The target is a cyclic nucleotide-binding domain-containing protein from Echinostomatoidea, possibly just one domain of it.

Target sequence: MNGAVLKEYDYEPENNDNNTLYKAGKPSFTATLILQGHILVELSAEQLQFEAGAFMFFGETIFASINNLLPKLPLNWNITELLEIVGDAISFVPDYTVTLQSTVQCLEITGEHYLVARYLTECIMREPSPDTNAWLGQSNYFLEAWEARHNTNIGTAVKTNHFQRELVDPTVHDDP

Starting nanobody, numbered sequentially rather than by an antibody scheme: EVQLVESGGGLVQAGGSLRLSCVASGITIGNNIMAWYRQPPGNERDWVATISRRAAAYADSVKGRFTVSRDNAKNTLYLQMNSLEPEDTATYYCWDIDNSIWGQGTLVTVSS

Predicted starting complex, target first:
């Protein structure tokens, strides 16, 4: 359940807000690995900027925070309790701005998805018990809630993957 | 020299109330995720309650009877325990989850 989603972002030169992946000072809930394309990174405190591309990774702070907390949590919370108690760990406030300079392909994972997937994995791995059915129920609830939140995005993600496949291989349709 | 020191334990009759305190020194507990655990005689430590900056969660056995809170001005974590039952008898520990630091514990005995 540590699902990274393949995304493609089109460069929109007349709408800069659509080109911003991270804005300094604005909370973000997503870690992003750049696979292809060009981005501009601005470091506000240093007043520096540079172009970058493939294999730049942003938002890794979310993973570090979650990994540090997870072994210390009780394993009997439902998903709502988990998110309410440790909700601060699923986001970070970047001190950098990242904007597109071209069409960019990347892998994204939300802090919420990572936290819940890791928590459920820990429960299955450390307490394999008759209560596993209760955890499977929580997993189904999370998947259903995630699908409901991203339901229009499922169609968008399919179109995005279809568009990406048509640029590279127009005969392939994938559903992420 | 970071310490958590619990106090407020003692003997109380069933149906009574106690308020436990956990005073931190050497750190500021501010927004840390903090927890209360208890160890009944001859048993393992059981989770009781957790508090974060955002919310609190409780074990089913204490939900509605116990309340965790904190006072950042006093650098103190509290556990208000109401409607105490003999099965609440235990040594109660506070825990700073962020720093992985335990207190020494305070004994609560609930008599019939």
């Amino acid at each position: 359940m540590n699902g990274a989603v393949l995304k493609e972002y089109d460069y929109e030169p007349e709408n800069n807000d659509n080109n911003t992946l991270y804005k300094a000072g604005k909370p973000s809930f997503t870690a992003t690995l750049i696979l292809q394309g060009h981005i501009l990174v601005e470091l506000s405190a240093e007043q520096l900027q540079f172009e970058a591309g493939a294999f730049m990774f942003f938002g890794e702070t979310i993973f570090a925070s979650i990994n540090n907390l997870l072994p210390k949590l009780p394993l009997n919370w439902n998903i709502t309790e988990l998110l309410e108690i440790v909700g601060d760990a699923i986001s970070f406030v970047p001190d950098y701005t990242v904007t597109l300079q071209s069409t960019v392909q990347c892998l994204e994972i939300t802090g919420e998805h990572y936290l819940v997937a890791r928590y459920l994995t820990e429960c299955i791995m450390r307490e394999p018990s008759p209560d596993t059915n209760a955890w499977l129920g929580q997993s189904n609830y999370f998947l259903e809630a995630w699908e409901a939140r991203h339901n229009t995005n499922i169609g968008t993600a399919v179109k995005t993957n279809h568009f990406q496949r048509e640029l590279v291989d127009p005969t392939v349709h994938d559903d992420p | 020299e970071v310490q958590l020191v619990e106090s407020g334990g003692g003997l109380v009759q069933a149906g009574g109330s106690l308020r436990l305190s956990c005073v931190a020194s050497g750190i500021t507990i501010g927004n840390n995720i903090m927890a209360w655990y208890r160890q009944p005689p001859g048993n393992e430590r059981d989770w009781v309650a957790t508090i974060s900056r955002r919310a609190a969660a409780y074990a089913d056995s204490v939900k509605g009877r116990f309340t965790v809170s904190r006072d950042n001005a006093k650098n103190t974590l509290y556990l208000q325990m109401n409607s105490l039952e003999p099965e609440d008898t235990a040594t109660y520990y506070c825990w700073d989850i962020d720093n992985s630091i335990w207190g020494q514990g305070t004994l609560v005995t609930v008599s019939s």

All structures and outcomes here are computed predictions, not laboratory measurements.

## Ile33 and Asp98

What happens when the nanobody takes Ile33Phe in CDR1 and Asp98Glu in CDR3? Predicted binding drops sharply from the baseline, our starting design. Ile33 rests against the target's Leu69, while Asp98 only grazes its Lys72. The mutant has no reliable pose, so its contacts are unknown, but phenylalanine may be too bulky beside that leucine.

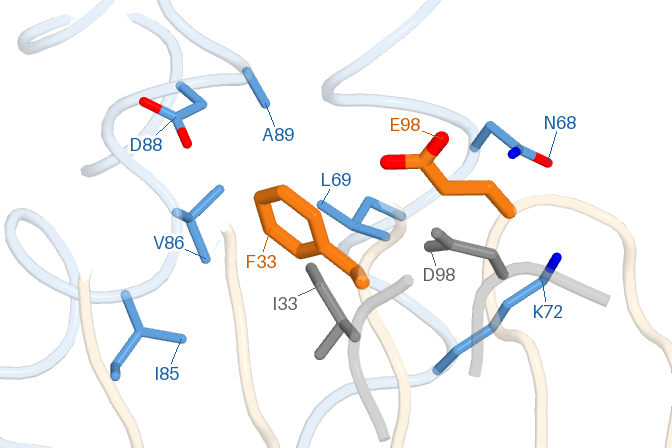
Ile33Phe and Asp98Glu near the target's Leu69 and Lys72, with old side chains gray, new ones orange and target residues blue. Here and below, any dashes link polar atoms that lie close in one sampled model; the text counts only contacts that most of the models share.

## Ser52, Ala56 and Ser100

How do Ser52Ala and Ala56Pro in CDR2 fare alongside Ser100Arg in CDR3? The mutant ranks far worse, and its placement is uncertain. In the baseline, Ser52 hydrogen-bonds to the target's Ile85 backbone, Ala56 brushes that residue, and Ser100 hydrogen-bonds to the target's Lys72. Alanine lacks the hydroxyl, proline constrains the backbone, and arginine could repel the lysine.

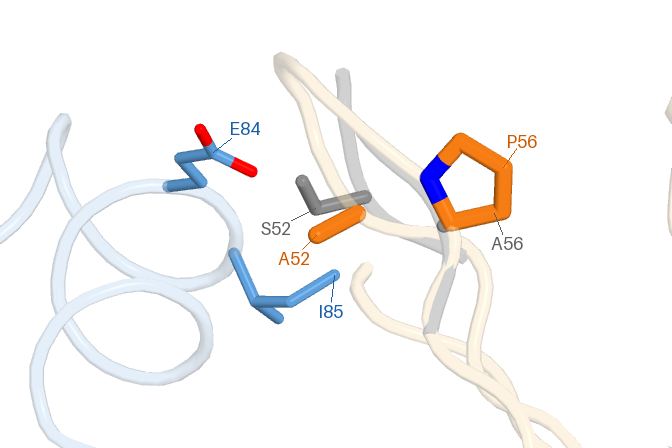
Ser52Ala and Ala56Pro overlaid on the baseline pose, by the target's Glu84 and Ile85.

## Arg53 and Ile97

What about Arg53Asn in CDR2 with Ile97Phe in CDR3? Computed binding falls steeply, leaving no dependable pose. Arg53 forms a salt bridge with the target's Asp88, which neutral asparagine cannot do. Ile97 lies against the target's Lys72 and hydrogen-bonds to it through its own backbone, a fit that a ring might disturb.

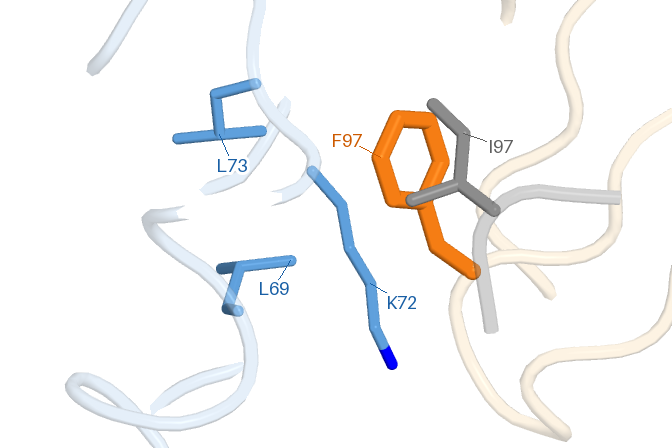
Ile97Phe beside the target's Leu69, Lys72 and Leu73.

## Arg53, Ala55 and Ile97

What do Arg53His, Ala55His and Ile97Asp do together? This mutant is predicted to bind much worse and cannot be placed reliably. Histidine is bulkier than Ala55, which sits against the target's Glu84, and is a poor stand-in for Arg53's charge. Aspartate could attract the target's Lys72 but gives up Ile97's nonpolar surface.

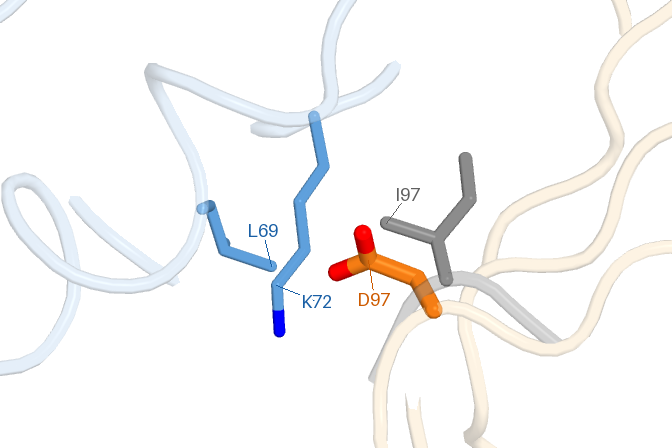
Ile97Asp overlaid on the baseline pose, near the target's Leu69 and Lys72.

## Arg54 and Ile97

How does Arg54His in CDR2 combine with Ile97Glu? Predicted binding is greatly reduced, and the pose is unresolved. Arg54 hydrogen-bonds to the target's Glu84 backbone, lies across Gly87 and Asp88, and pairs with Asp88's charge. Short, mostly neutral histidine probably cannot do all that, and Ile97's hydrophobic side chain goes too.

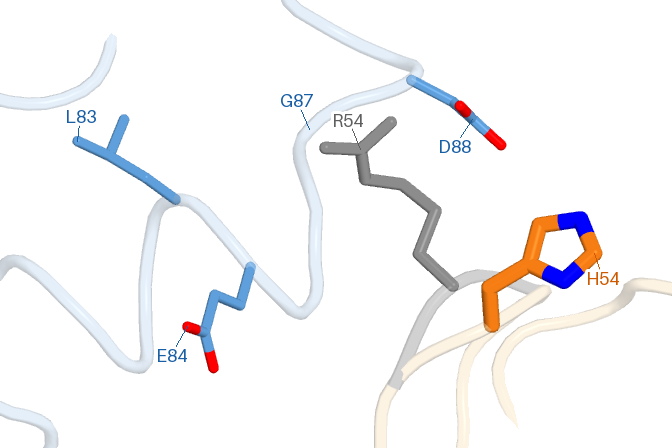
Arg54His overlaid on the baseline pose, by the target's Glu84, Gly87 and Asp88.

## Ile33, Arg53 and Arg54

Where do Ile33Val, Arg53Lys and Arg54Phe leave the design? It ranks far below the baseline, without a convincing pose. Lysine preserves the charge at 53, but phenylalanine cannot form Arg54's salt bridge to the target's Asp88. Valine may also fall short of the target's Leu69.

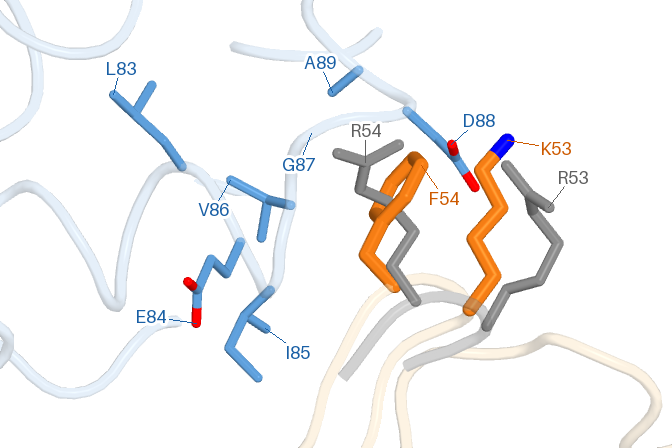
Arg53Lys and Arg54Phe overlaid on the baseline pose, near the target's Glu84 and Asp88.

## Arg54 and Ile97 again

What follows from Arg54Trp with Ile97Gly? Computed binding goes down a long way, and no trustworthy pose emerges. Tryptophan offers no charge to the target's Asp88, while glycine leaves no side chain to rest against its Lys72. Either loss could be responsible.

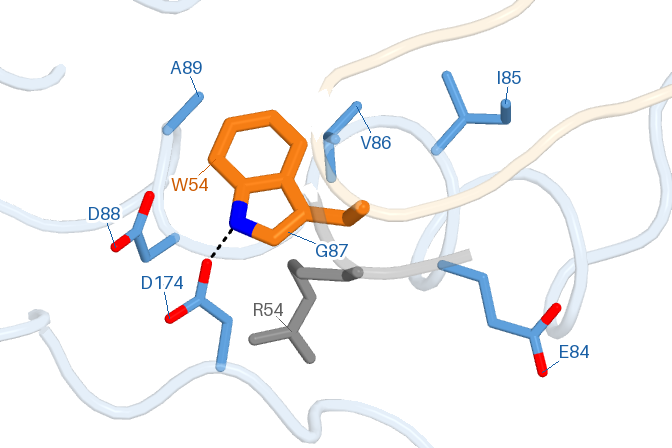
Arg54Trp beside the target's Glu84, Gly87 and Asp88.

## Ser52 and Asp98

What is the effect of Ser52Ala plus Asp98Ala? The mutant is predicted to bind far worse, again with an uncertain pose. Asp98 makes little direct contact, so Ser52's hydrogen bond to the target's Ile85 backbone is the more obvious loss. Removing a negative charge near the target's Lys72 could also matter.

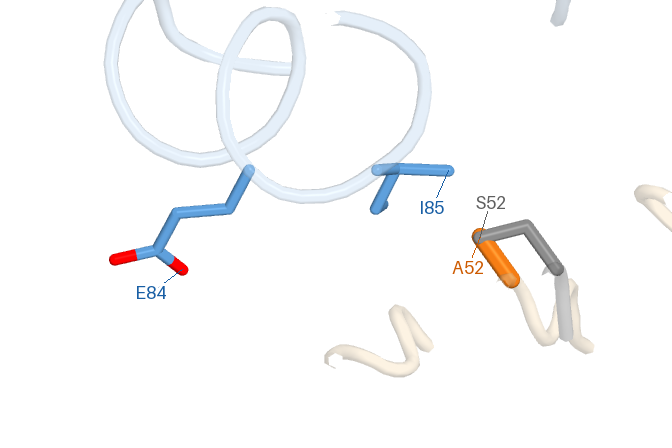
Ser52Ala next to the target's Glu84 and Ile85.

## Ser52 and Ser100

How does the nanobody respond to Ser52Tyr and Ser100Gln? Predicted binding is much reduced, with no settled pose. Both new side chains can form hydrogen bonds, but both are longer than serine. They may overshoot the serines' partners on the target, the Ile85 backbone and Lys72 respectively.

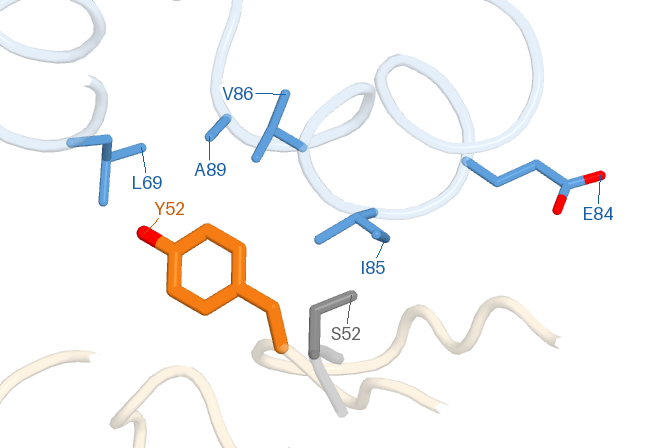
Ser52Tyr near the target's Glu84, Ile85 and Val86.

## Thr50 and Ala56

What comes of Thr50Lys and Ala56Glu, both in CDR2? The pair ranks far worse, and the model cannot position the mutant confidently. Thr50 touches the target's Trp77, and Ala56 skims its Ile85. Placing charges beside these hydrophobic residues plausibly costs more than it returns.

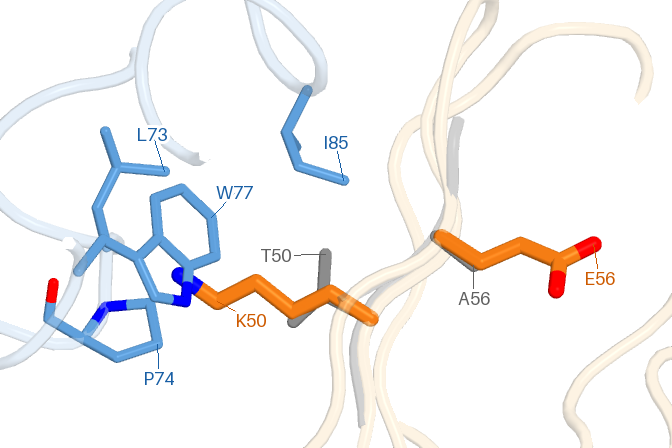
Thr50Lys and Ala56Glu overlaid on the baseline pose, by the target's Trp77 and Ile85.

## Thr50, Ala55 and Ile97

How do the aromatic substitutions Thr50Trp, Ala55Tyr and Ile97Tyr perform? Computed binding drops heavily. The original residues meet the target's Trp77, Glu84 and Lys72, respectively. At least one ring may not fit, but without a credible pose we cannot say which.

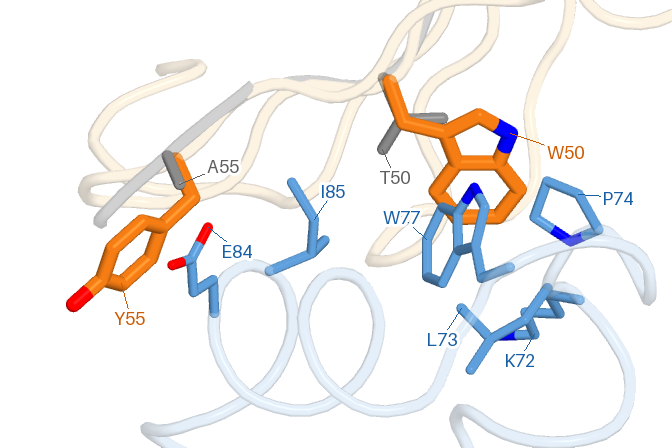
Thr50Trp and Ala55Tyr overlaid on the baseline pose, near the target's Trp77 and Glu84.

## Ala57 and Trp95

What changes with Ala57Leu in CDR2 and Trp95Gln in CDR3? Predicted binding is improved, and this mutant becomes the baseline. Leu57 keeps alanine's contacts with the target's Trp77 and Ile85 and also reaches Glu81, while Gln95 largely loses tryptophan's contact with the target's Lys72.

Elsewhere, the nanobody's Ile33 and Thr50 now touch the target's Ile85, and Ser52 gains a hydrogen bond to its Glu84 backbone. Framework residue Lys63 loses its salt bridge to the target's Glu81. Fuller hydrophobic packing is a plausible explanation, though neither substitution is tested alone.

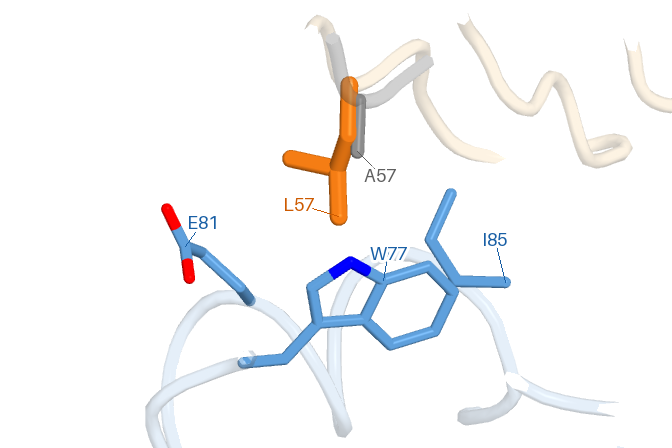
Ala57Leu among the target's Trp77, Glu81 and Ile85.

## Another look at Ser52 and Asp98

What do Ser52Ile and Asp98Tyr do to this baseline? The mutant ranks far worse and has no reliable pose. Ser52 now hydrogen-bonds to the backbone of the target's Glu84 and Ile85, which isoleucine's side chain cannot do. Tyrosine also adds bulk where Asp98 only brushes the target's Asn68, Leu69 and Lys72.

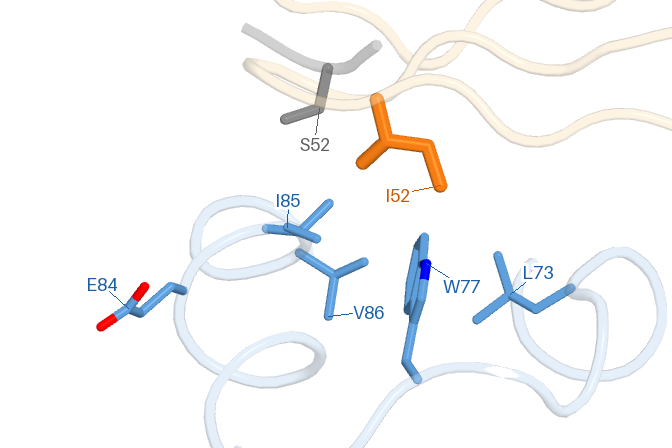
Ser52Ile near the target's Trp77, Glu84 and Ile85.

## Ala55 and Ser100

How does Ala55Gly pair with Ser100Asp? Computed binding goes up, and both substitutions join the baseline. Gly55 only grazes the target's Glu84, where alanine made firmer contact. Asp100 rests against the target's Lys72 without serine's hydrogen bond. These contacts do not explain the gain, though glycine's flexibility or aspartate's negative charge near the lysine might contribute.

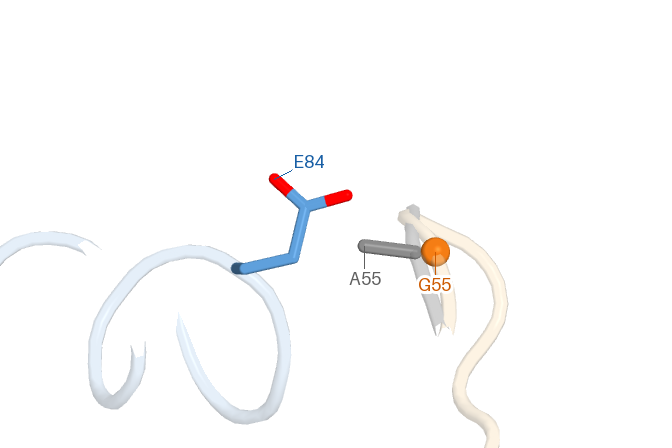
Ala55Gly beside the target's Glu84.

## Thr50, Arg53 and Gln95

What results from Thr50Tyr, Arg53Asn and Gln95Trp? The mutant is predicted to bind better, and all three are kept. Thr50 touches only the target's Trp77 and Ile85, whereas Tyr50 also reaches Leu73 and Pro74 and hydrogen-bonds to the Lys72 backbone. The restored Trp95 again leans on that lysine, and the nanobody's Ile33 picks up the target's Val86.

Asn53 gives up the salt bridge to the target's Asp88, so that bridge appears dispensable here. This hints that Ile97Phe was the larger problem in the earlier Arg53Asn mutant, although the backgrounds differ.

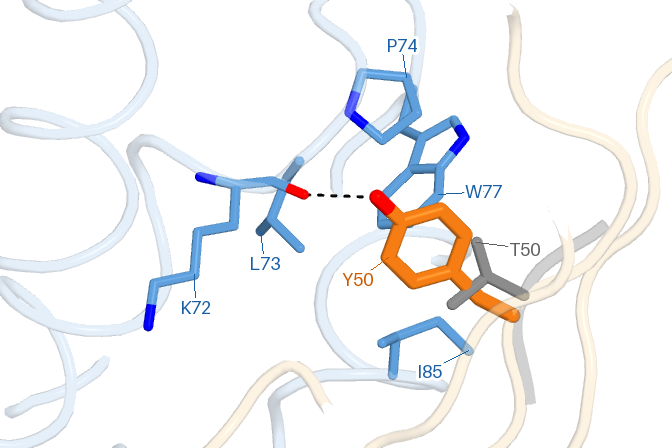
Thr50Tyr among the target's Lys72, Leu73, Pro74, Trp77 and Ile85.

## What the target wants

The best design carries Thr50Tyr, Arg53Asn, Ala55Gly, Ala57Leu and Ser100Asp. It ranks far above the starting nanobody, with a confidently predicted interface.

Final sequence: EVQLVESGGGLVQAGGSLRLSCVASGITIGNNIMAWYRQPPGNERDWVAYISNRGALYADSVKGRFTVSRDNAKNTLYLQMNSLEPEDTATYYCWDIDNDIWGQGTLVTVSS

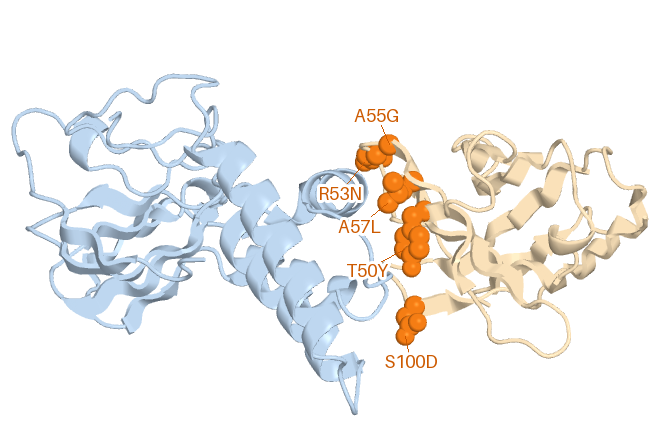
The final complex, with the target pale blue, the nanobody pale orange and side chains that differ from the start as orange spheres.

The predictions favor hydrophobic cover for the target's Pro74 and Trp77, in a loop, and its helical Leu69 and Ile85. The nanobody provides this through Ile33, framework Trp47, Tyr50 and Leu57, with tyrosine adding a hydrogen bond.

Along the target's helix from Leu83 to Asp88, they favor a small hydroxyl at nanobody position 52 to bond with the backbone. Arginine at 54 complements it, pairing with the target's Asp88 and, in the final design, bonding to its Leu83 backbone. Around the target's Lys72, the preferred CDR3 has nonpolar packing from Trp95 and Ile97, with Asp100 alongside and Asp98's backbone bonding to the target's Asn68.

Every mutant that replaces Ile33, Ser52, Arg54, Ile97 or Asp98 ranks far worse, as do those with lysine or tryptophan at 50, rings at 55, proline or glutamate at 56, or arginine or glutamine at 100. Since substitutions always come in groups, these are changes the predictions caution against, with no single one shown to be the cause.